# Designing a nanobody against a prolyl 4-hydroxylase domain protein

A tryptophan on a strand, with acidic side chains and several loops nearby, marks the site studied here. The target is a eukaryotic prolyl 4-hydroxylase alpha subunit Fe(2+) 2OG dioxygenase domain-containing protein, possibly just one domain of it.

Target sequence: MGPHLRGVVHAMQSPPFLAFLEALTGISPLIVDPTLFGAGLHQILRNGSLQIHADFNSHRQLRLERRVNVFLFLNHDWDDAWGGELELWNRPMTQCEARIAPVRNRLVVFSSTDYSYHGHADPLACPPHRSRRSIAMYYYTRDRPQWEM

Starting nanobody: QVQLQESGGGLVQAGGSLRLSCAASGGTDNLYAMGWFRQAPGKEREFVAASNSAVGRDYYADSVRGRFTISRDNAKNTVYLEMNSLKPEDTAVYYCAAGTNPGMRSRTRDGYDFWGQGTQVTVSS

Structures and outcomes alike are computed predictions, not assay results. Numbering is sequential along each chain and follows no antibody scheme. Every substitution is made in the nanobody, on the best design so far, called the baseline.

## CDR2 and CDR3 around target Asp122 and Arg99

Problem 1. In CDR2, Gly56 grazes target Arg99 and Tyr59 grazes target Asp122. What follows from Gly56 to Ser with Tyr59 to His?

Solution. A large predicted loss follows, with no reliable bound arrangement. The loop may need glycine's flexibility or tyrosine's side chain, but this variant cannot distinguish them.

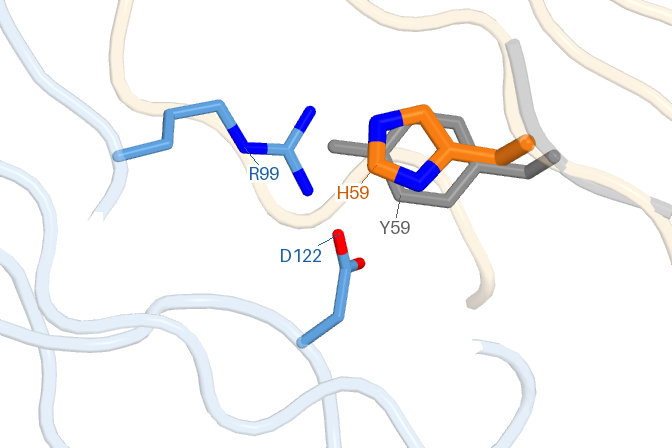
Tyr59 to His near target Arg99 and Asp122, with the old side chain gray, the new one orange and target residues blue. Throughout, dashed lines are the polar contacts of just the one model drawn; some don't hold up in repeat predictions, and the text doesn't count them.

Problem 2. Tyr59 lies at the fringe of the interface, by target Asp122. How does Tyr59 to Phe fare?

Solution. The variant is expected to be a weaker binder. Phenylalanine brushes the same aspartate, so the contacts do not explain why the hydroxyl matters.

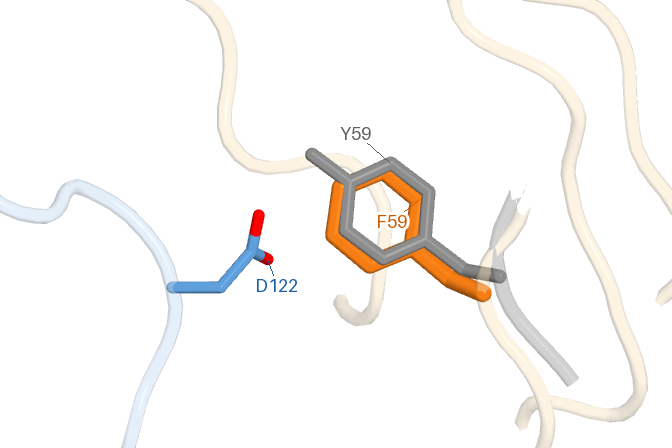
Tyr59 to Phe beside target Asp122.

Problem 3. Ser106 in CDR3 hydrogen-bonds through its backbone to target Asp122. What does Ser106 to Phe do?

Solution. Predicted binding is sharply reduced, and the nanobody's placement becomes uncertain. A bulky ring probably crowds a loop that must approach the aspartate closely.

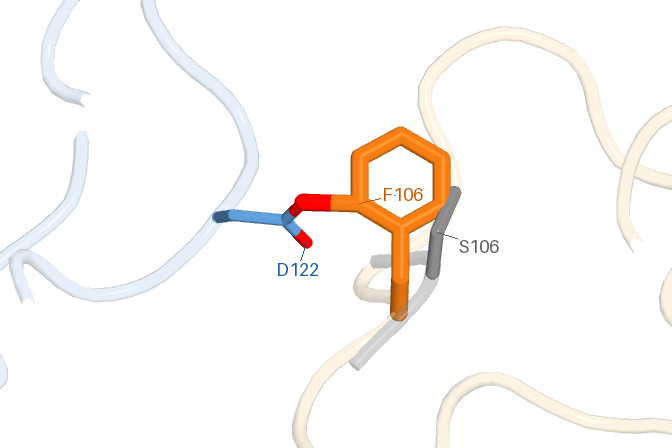
Ser106 to Phe beside target Asp122.

Problem 4. Val55 in CDR2 rests against target Trp89, and its backbone bonds to target Arg99. What is the effect of Val55 to Arg?

Solution. Predicted binding is essentially unchanged. Arginine keeps both contacts and adds a salt bridge to target Glu87. That benefit may be offset elsewhere: Ala54 loses its bond to target Gln95, and Arg107 its salt bridge to target Asp122.

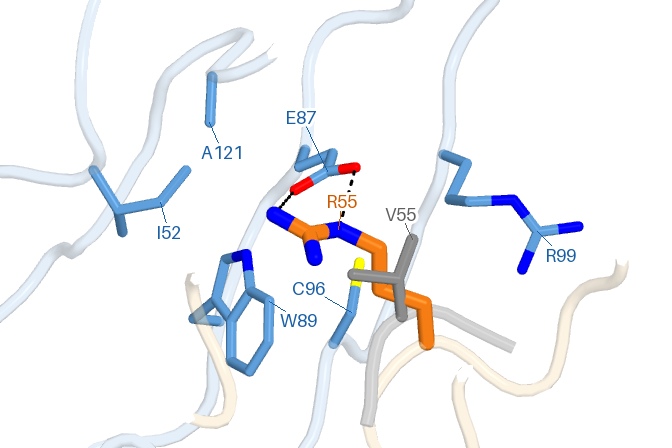
Val55 to Arg among target Glu87, Trp89 and Arg99.

Problem 5. In CDR3, Ser106 bonds to target Asp122, while Asp110 has no lasting target partner. What about Ser106 to Thr with Asp110 to Ser?

Solution. The pair is predicted to be tolerated, without gain. Threonine, presumably small enough to fit, preserves the backbone bond, although nanobody Arg105 and Thr108 lose some packing.

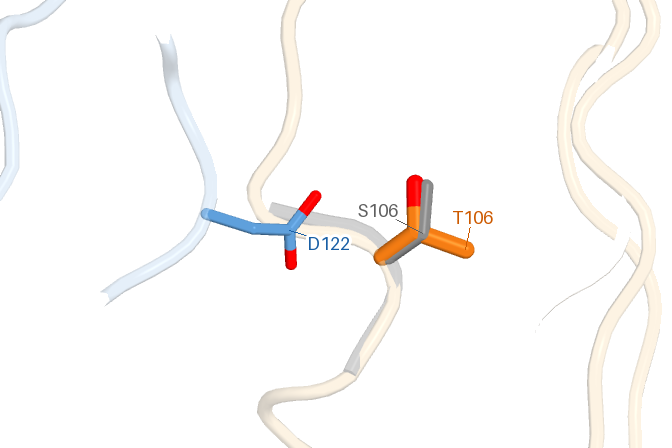
Ser106 to Thr beside target Asp122.

Problem 6. Arg105 in CDR3 bonds to target Ser49 and lies along target Ala121 to Pro123. Arg107 pairs with target Asp122 and bonds to the backbones of target Ala81 and Pro123. How do Arg105 to Tyr and Arg107 to Pro fare together?

Solution. The predicted effect is strongly negative, and no dependable complex emerges. Proline at 107 has neither a charge nor a backbone NH to offer the aspartate, a plausible cause, though the tyrosine may contribute.

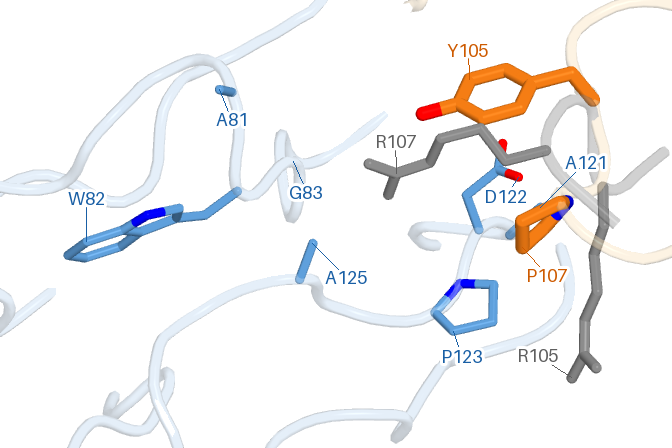
Arg105 to Tyr and Arg107 to Pro, overlaid on the baseline's pose, near target Ala81, Asp122 and Pro123.

## The surface around target Trp89

Problem 7. Ala54 in CDR2 touches target Trp89, and its backbone bonds to target Gln95 and Cys96. What does Ala54 to Tyr do?

Solution. It is predicted to be severely damaging, leaving the binding mode unresolved. Where two backbones meet this closely, there is probably no room for a ring.

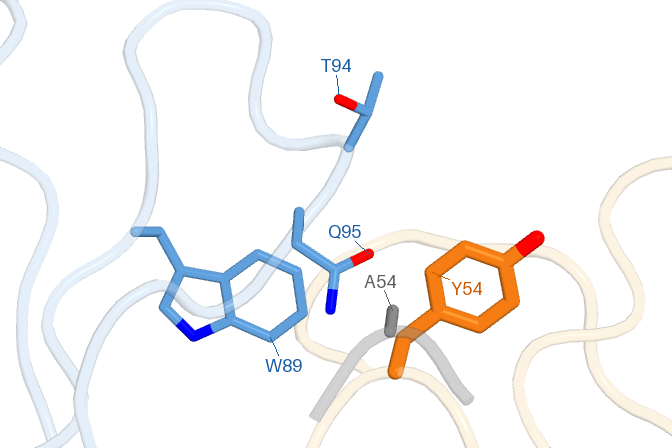
Ala54 to Tyr near target Trp89, Thr94 and Gln95.

Problem 8. With the same alanine against target Trp89, how does Ala54 to Leu compare with the baseline?

Solution. It too brings a large predicted loss and no trustworthy placement. Since aromatic and aliphatic replacements both suffer, size is the likely obstacle.

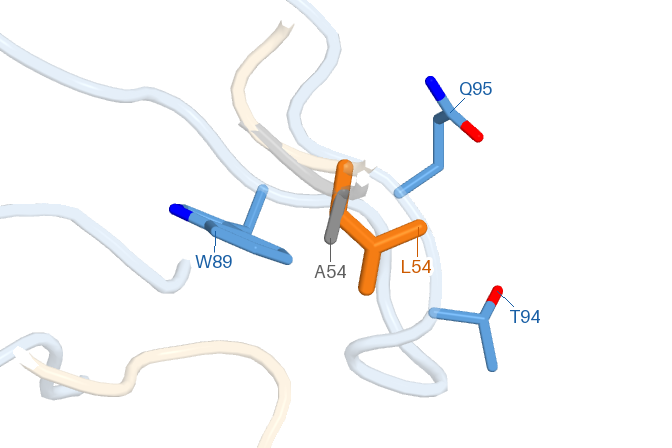
Ala54 to Leu near target Trp89, Thr94 and Gln95.

Problem 9. Neighboring Ser53 only skims target Gln95. What comes of Ser53 to Gln?

Solution. The predicted effect is neutral. Gln53 gains a hydrogen bond to that residue, but through its backbone, suggesting that the side chain matters little.

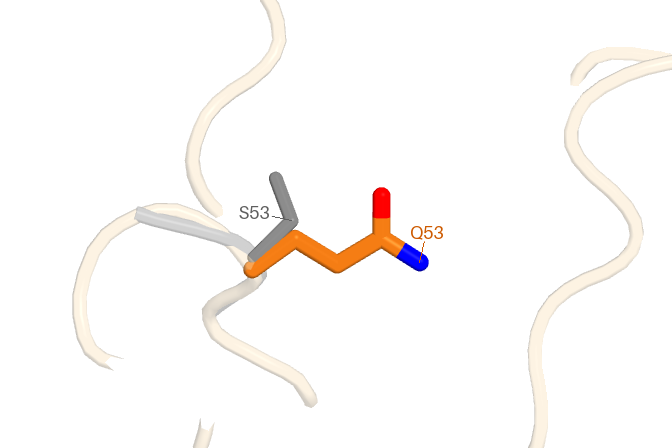
Ser53 to Gln, with no target residue near enough to draw.

Problem 10. Val55 and CDR3's Pro102 both lean on target Trp89, and the proline also meets target Thr94. What happens with Val55 to Arg plus Pro102 to Val?

Solution. This variant is expected to be a much weaker binder, and its contacts cannot be assigned. Arg55 alone is tolerated, so suspicion falls on losing the proline, whose ring may hold CDR3 in shape.

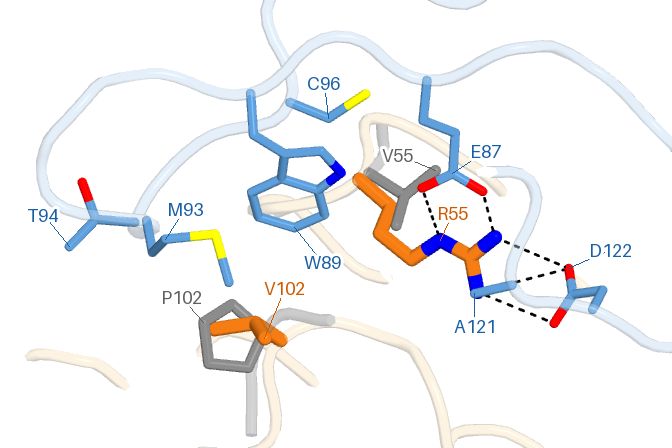
Val55 to Arg and Pro102 to Val near target Glu87, Trp89 and Thr94.

Problem 11. Val55 offers target Trp89 a small nonpolar surface. What does Val55 to Asn change?

Solution. Predicted binding stays about level. Asparagine leaves the tryptophan, bonds to target Glu87 and touches target Cys96, keeping the backbone bond to target Arg99. Nanobody Arg107 loses its salt bridge, and the exchanges appear to cancel.

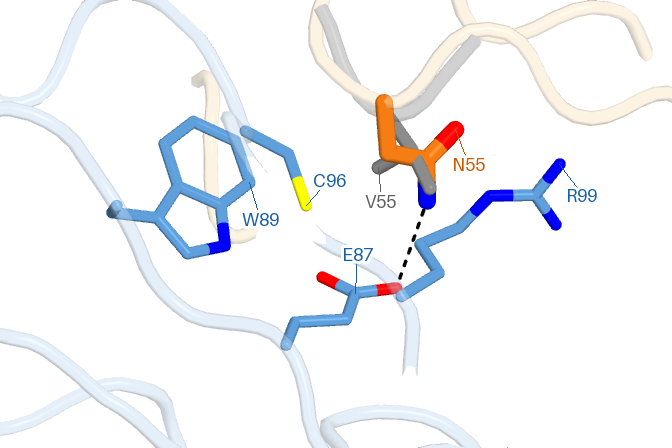
Val55 to Asn among target Glu87, Trp89, Cys96 and Arg99.

## The target loop from Ala121 to Pro123

Problem 12. Tyr59 sits at the edge of this loop, while Arg105 runs along it. What results from Tyr59 to Arg with Arg105 to His?

Solution. Predicted binding is greatly reduced, with no convincing complex. Position 59 is sensitive even to phenylalanine, which makes it a suspect, but neither substitution is isolated.

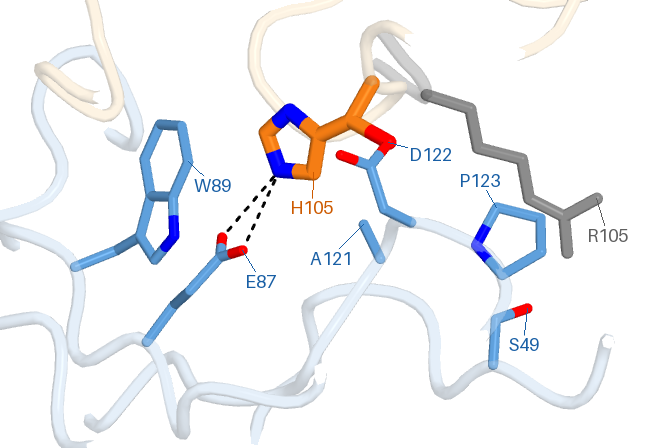
Arg105 to His near target Ser49, Ala121, Asp122 and Pro123.

Problem 13. Thr108 in CDR3 sits against target Pro123. How does Thr108 to Ala fare?

Solution. The predicted effect is negative, and the bound geometry becomes uncertain. Alanine is probably too short to maintain the contact. The starting design is still the baseline.

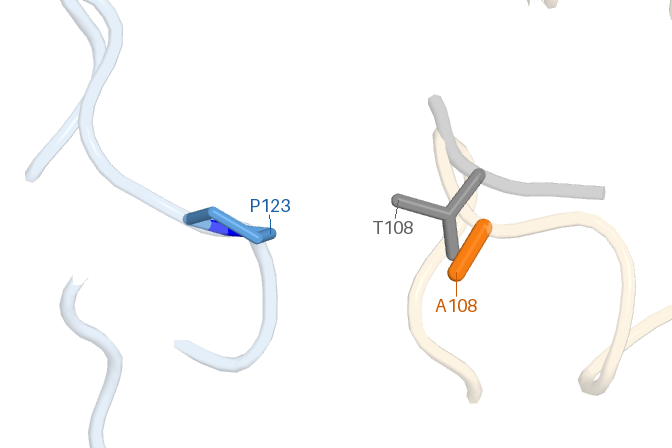
Thr108 to Ala beside target Pro123.

Problem 14. Arg105 contacts target Ala121, Asp122 and Pro123, with hydrogen bonds to target Ser49 and the Ala121 backbone. What does Arg105 to Pro do?

Solution. Predicted binding is improved, and this variant becomes the baseline. Proline retains only the packing against target Ala121 and Asp122, so contacts alone do not explain the gain. Its ring may preset the loop in a suitable shape.

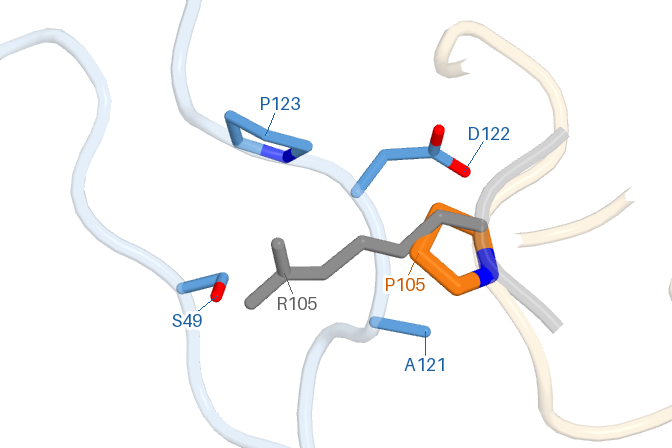
Arg105 to Pro near target Ser49, Ala121, Asp122 and Pro123.

## The target strands and their acidic edge

Problem 15. Arg57 in CDR2 forms salt bridges with target Asp80 and Glu85 and lies against the like-charged target Arg99. What follows from Arg57 to Tyr?

Solution. It is predicted to be tolerated, but is not carried forward. Tyrosine still contacts target Arg99, and relief from repulsion may balance the lost salt bridges.

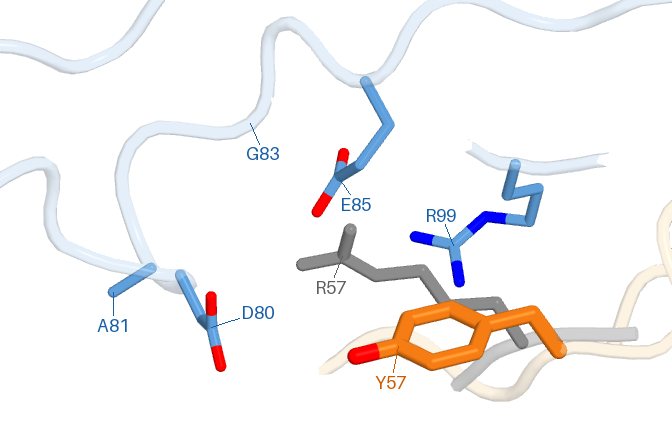
Arg57 to Tyr near target Asp80, Glu85 and Arg99.

Problem 16. In this baseline, Pro102 touches target Trp89 and Thr108 touches target Pro123. What about Pro102 to Ile with Thr108 to Val?

Solution. The result is a large predicted loss, without a well-defined complex. Both variants lacking Pro102 fare badly, suggesting that its ring matters, although losing the threonine hydroxyl could also contribute.

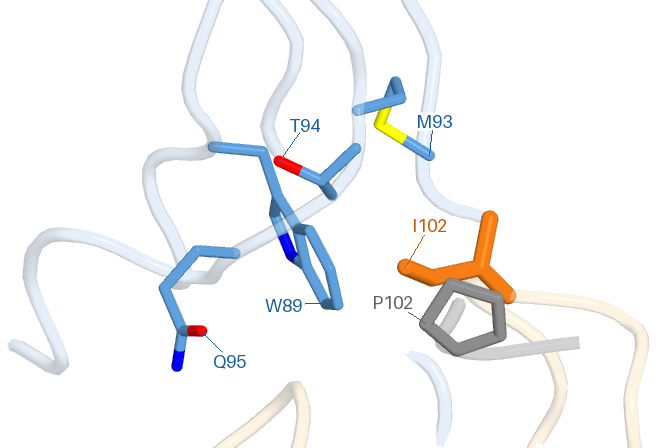
Pro102 to Ile near target Trp89, Met93 and Thr94.

Problem 17. Val55 now rests on target Trp89 and Arg99, while Gly103 in CDR3 scarcely reaches target Ile52, Trp89 and Ala121. How do Val55 to Arg and Gly103 to Ile fare together?

Solution. The pair is predicted to be advantageous and is kept. Arg55 contacts target Trp89 and forms a salt bridge with target Glu87, while Ile103 nestles against target Ile52, Trp89 and Met93. Pro102 regains target Thr94, though contacts with target Asp80, Ala81 and Pro123 thin out. Covering the hydrophobic patch plausibly helps, since Arg55 alone is neutral on the earlier baseline, but Ile103 is never tested separately.

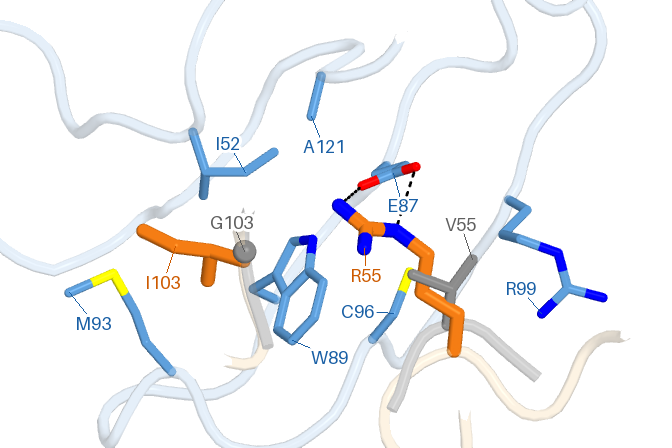
Val55 to Arg and Gly103 to Ile among target Ile52, Glu87, Trp89 and Met93.

## The whole interface

The best design carries Val55 to Arg, Gly103 to Ile and Arg105 to Pro. It is expected to be a much stronger binder than the start, with moderate confidence in its modelled interface.

Final nanobody: QVQLQESGGGLVQAGGSLRLSCAASGGTDNLYAMGWFRQAPGKEREFVAASNSARGRDYYADSVRGRFTISRDNAKNTVYLEMNSLKPEDTAVYYCAAGTNPIMPSRTRDGYDFWGQGTQVTVSS

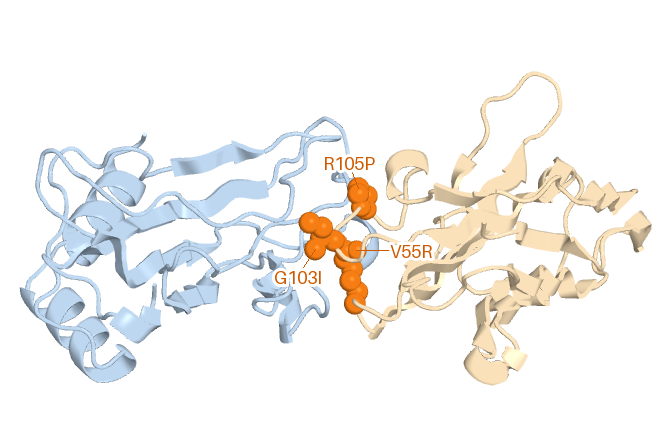
The final complex, with the target pale blue, the nanobody pale orange and side chains that differ from the start as orange spheres.

The predictions favor surrounding target Trp89 with a small Ala54, a rigid Pro102 and a hydrophobic Ile103, the last paired with an Arg55 that reaches target Glu87. Along target Ala121 to Pro123, they favor proline at nanobody position 105, a small residue at 106, and retention of Arg107 and Thr108, with backbone bonds from 106 and 107 to target Asp122.

Nanobody positions 53, 55 and 57 accept some variety, and an added polar contact alone need not bring a predicted gain. The predictions argue against bulk at 54 or 106, removing the Tyr59 hydroxyl and shortening Thr108. On the less direct evidence of paired substitutions, they also discourage replacing Pro102 or placing proline at 107.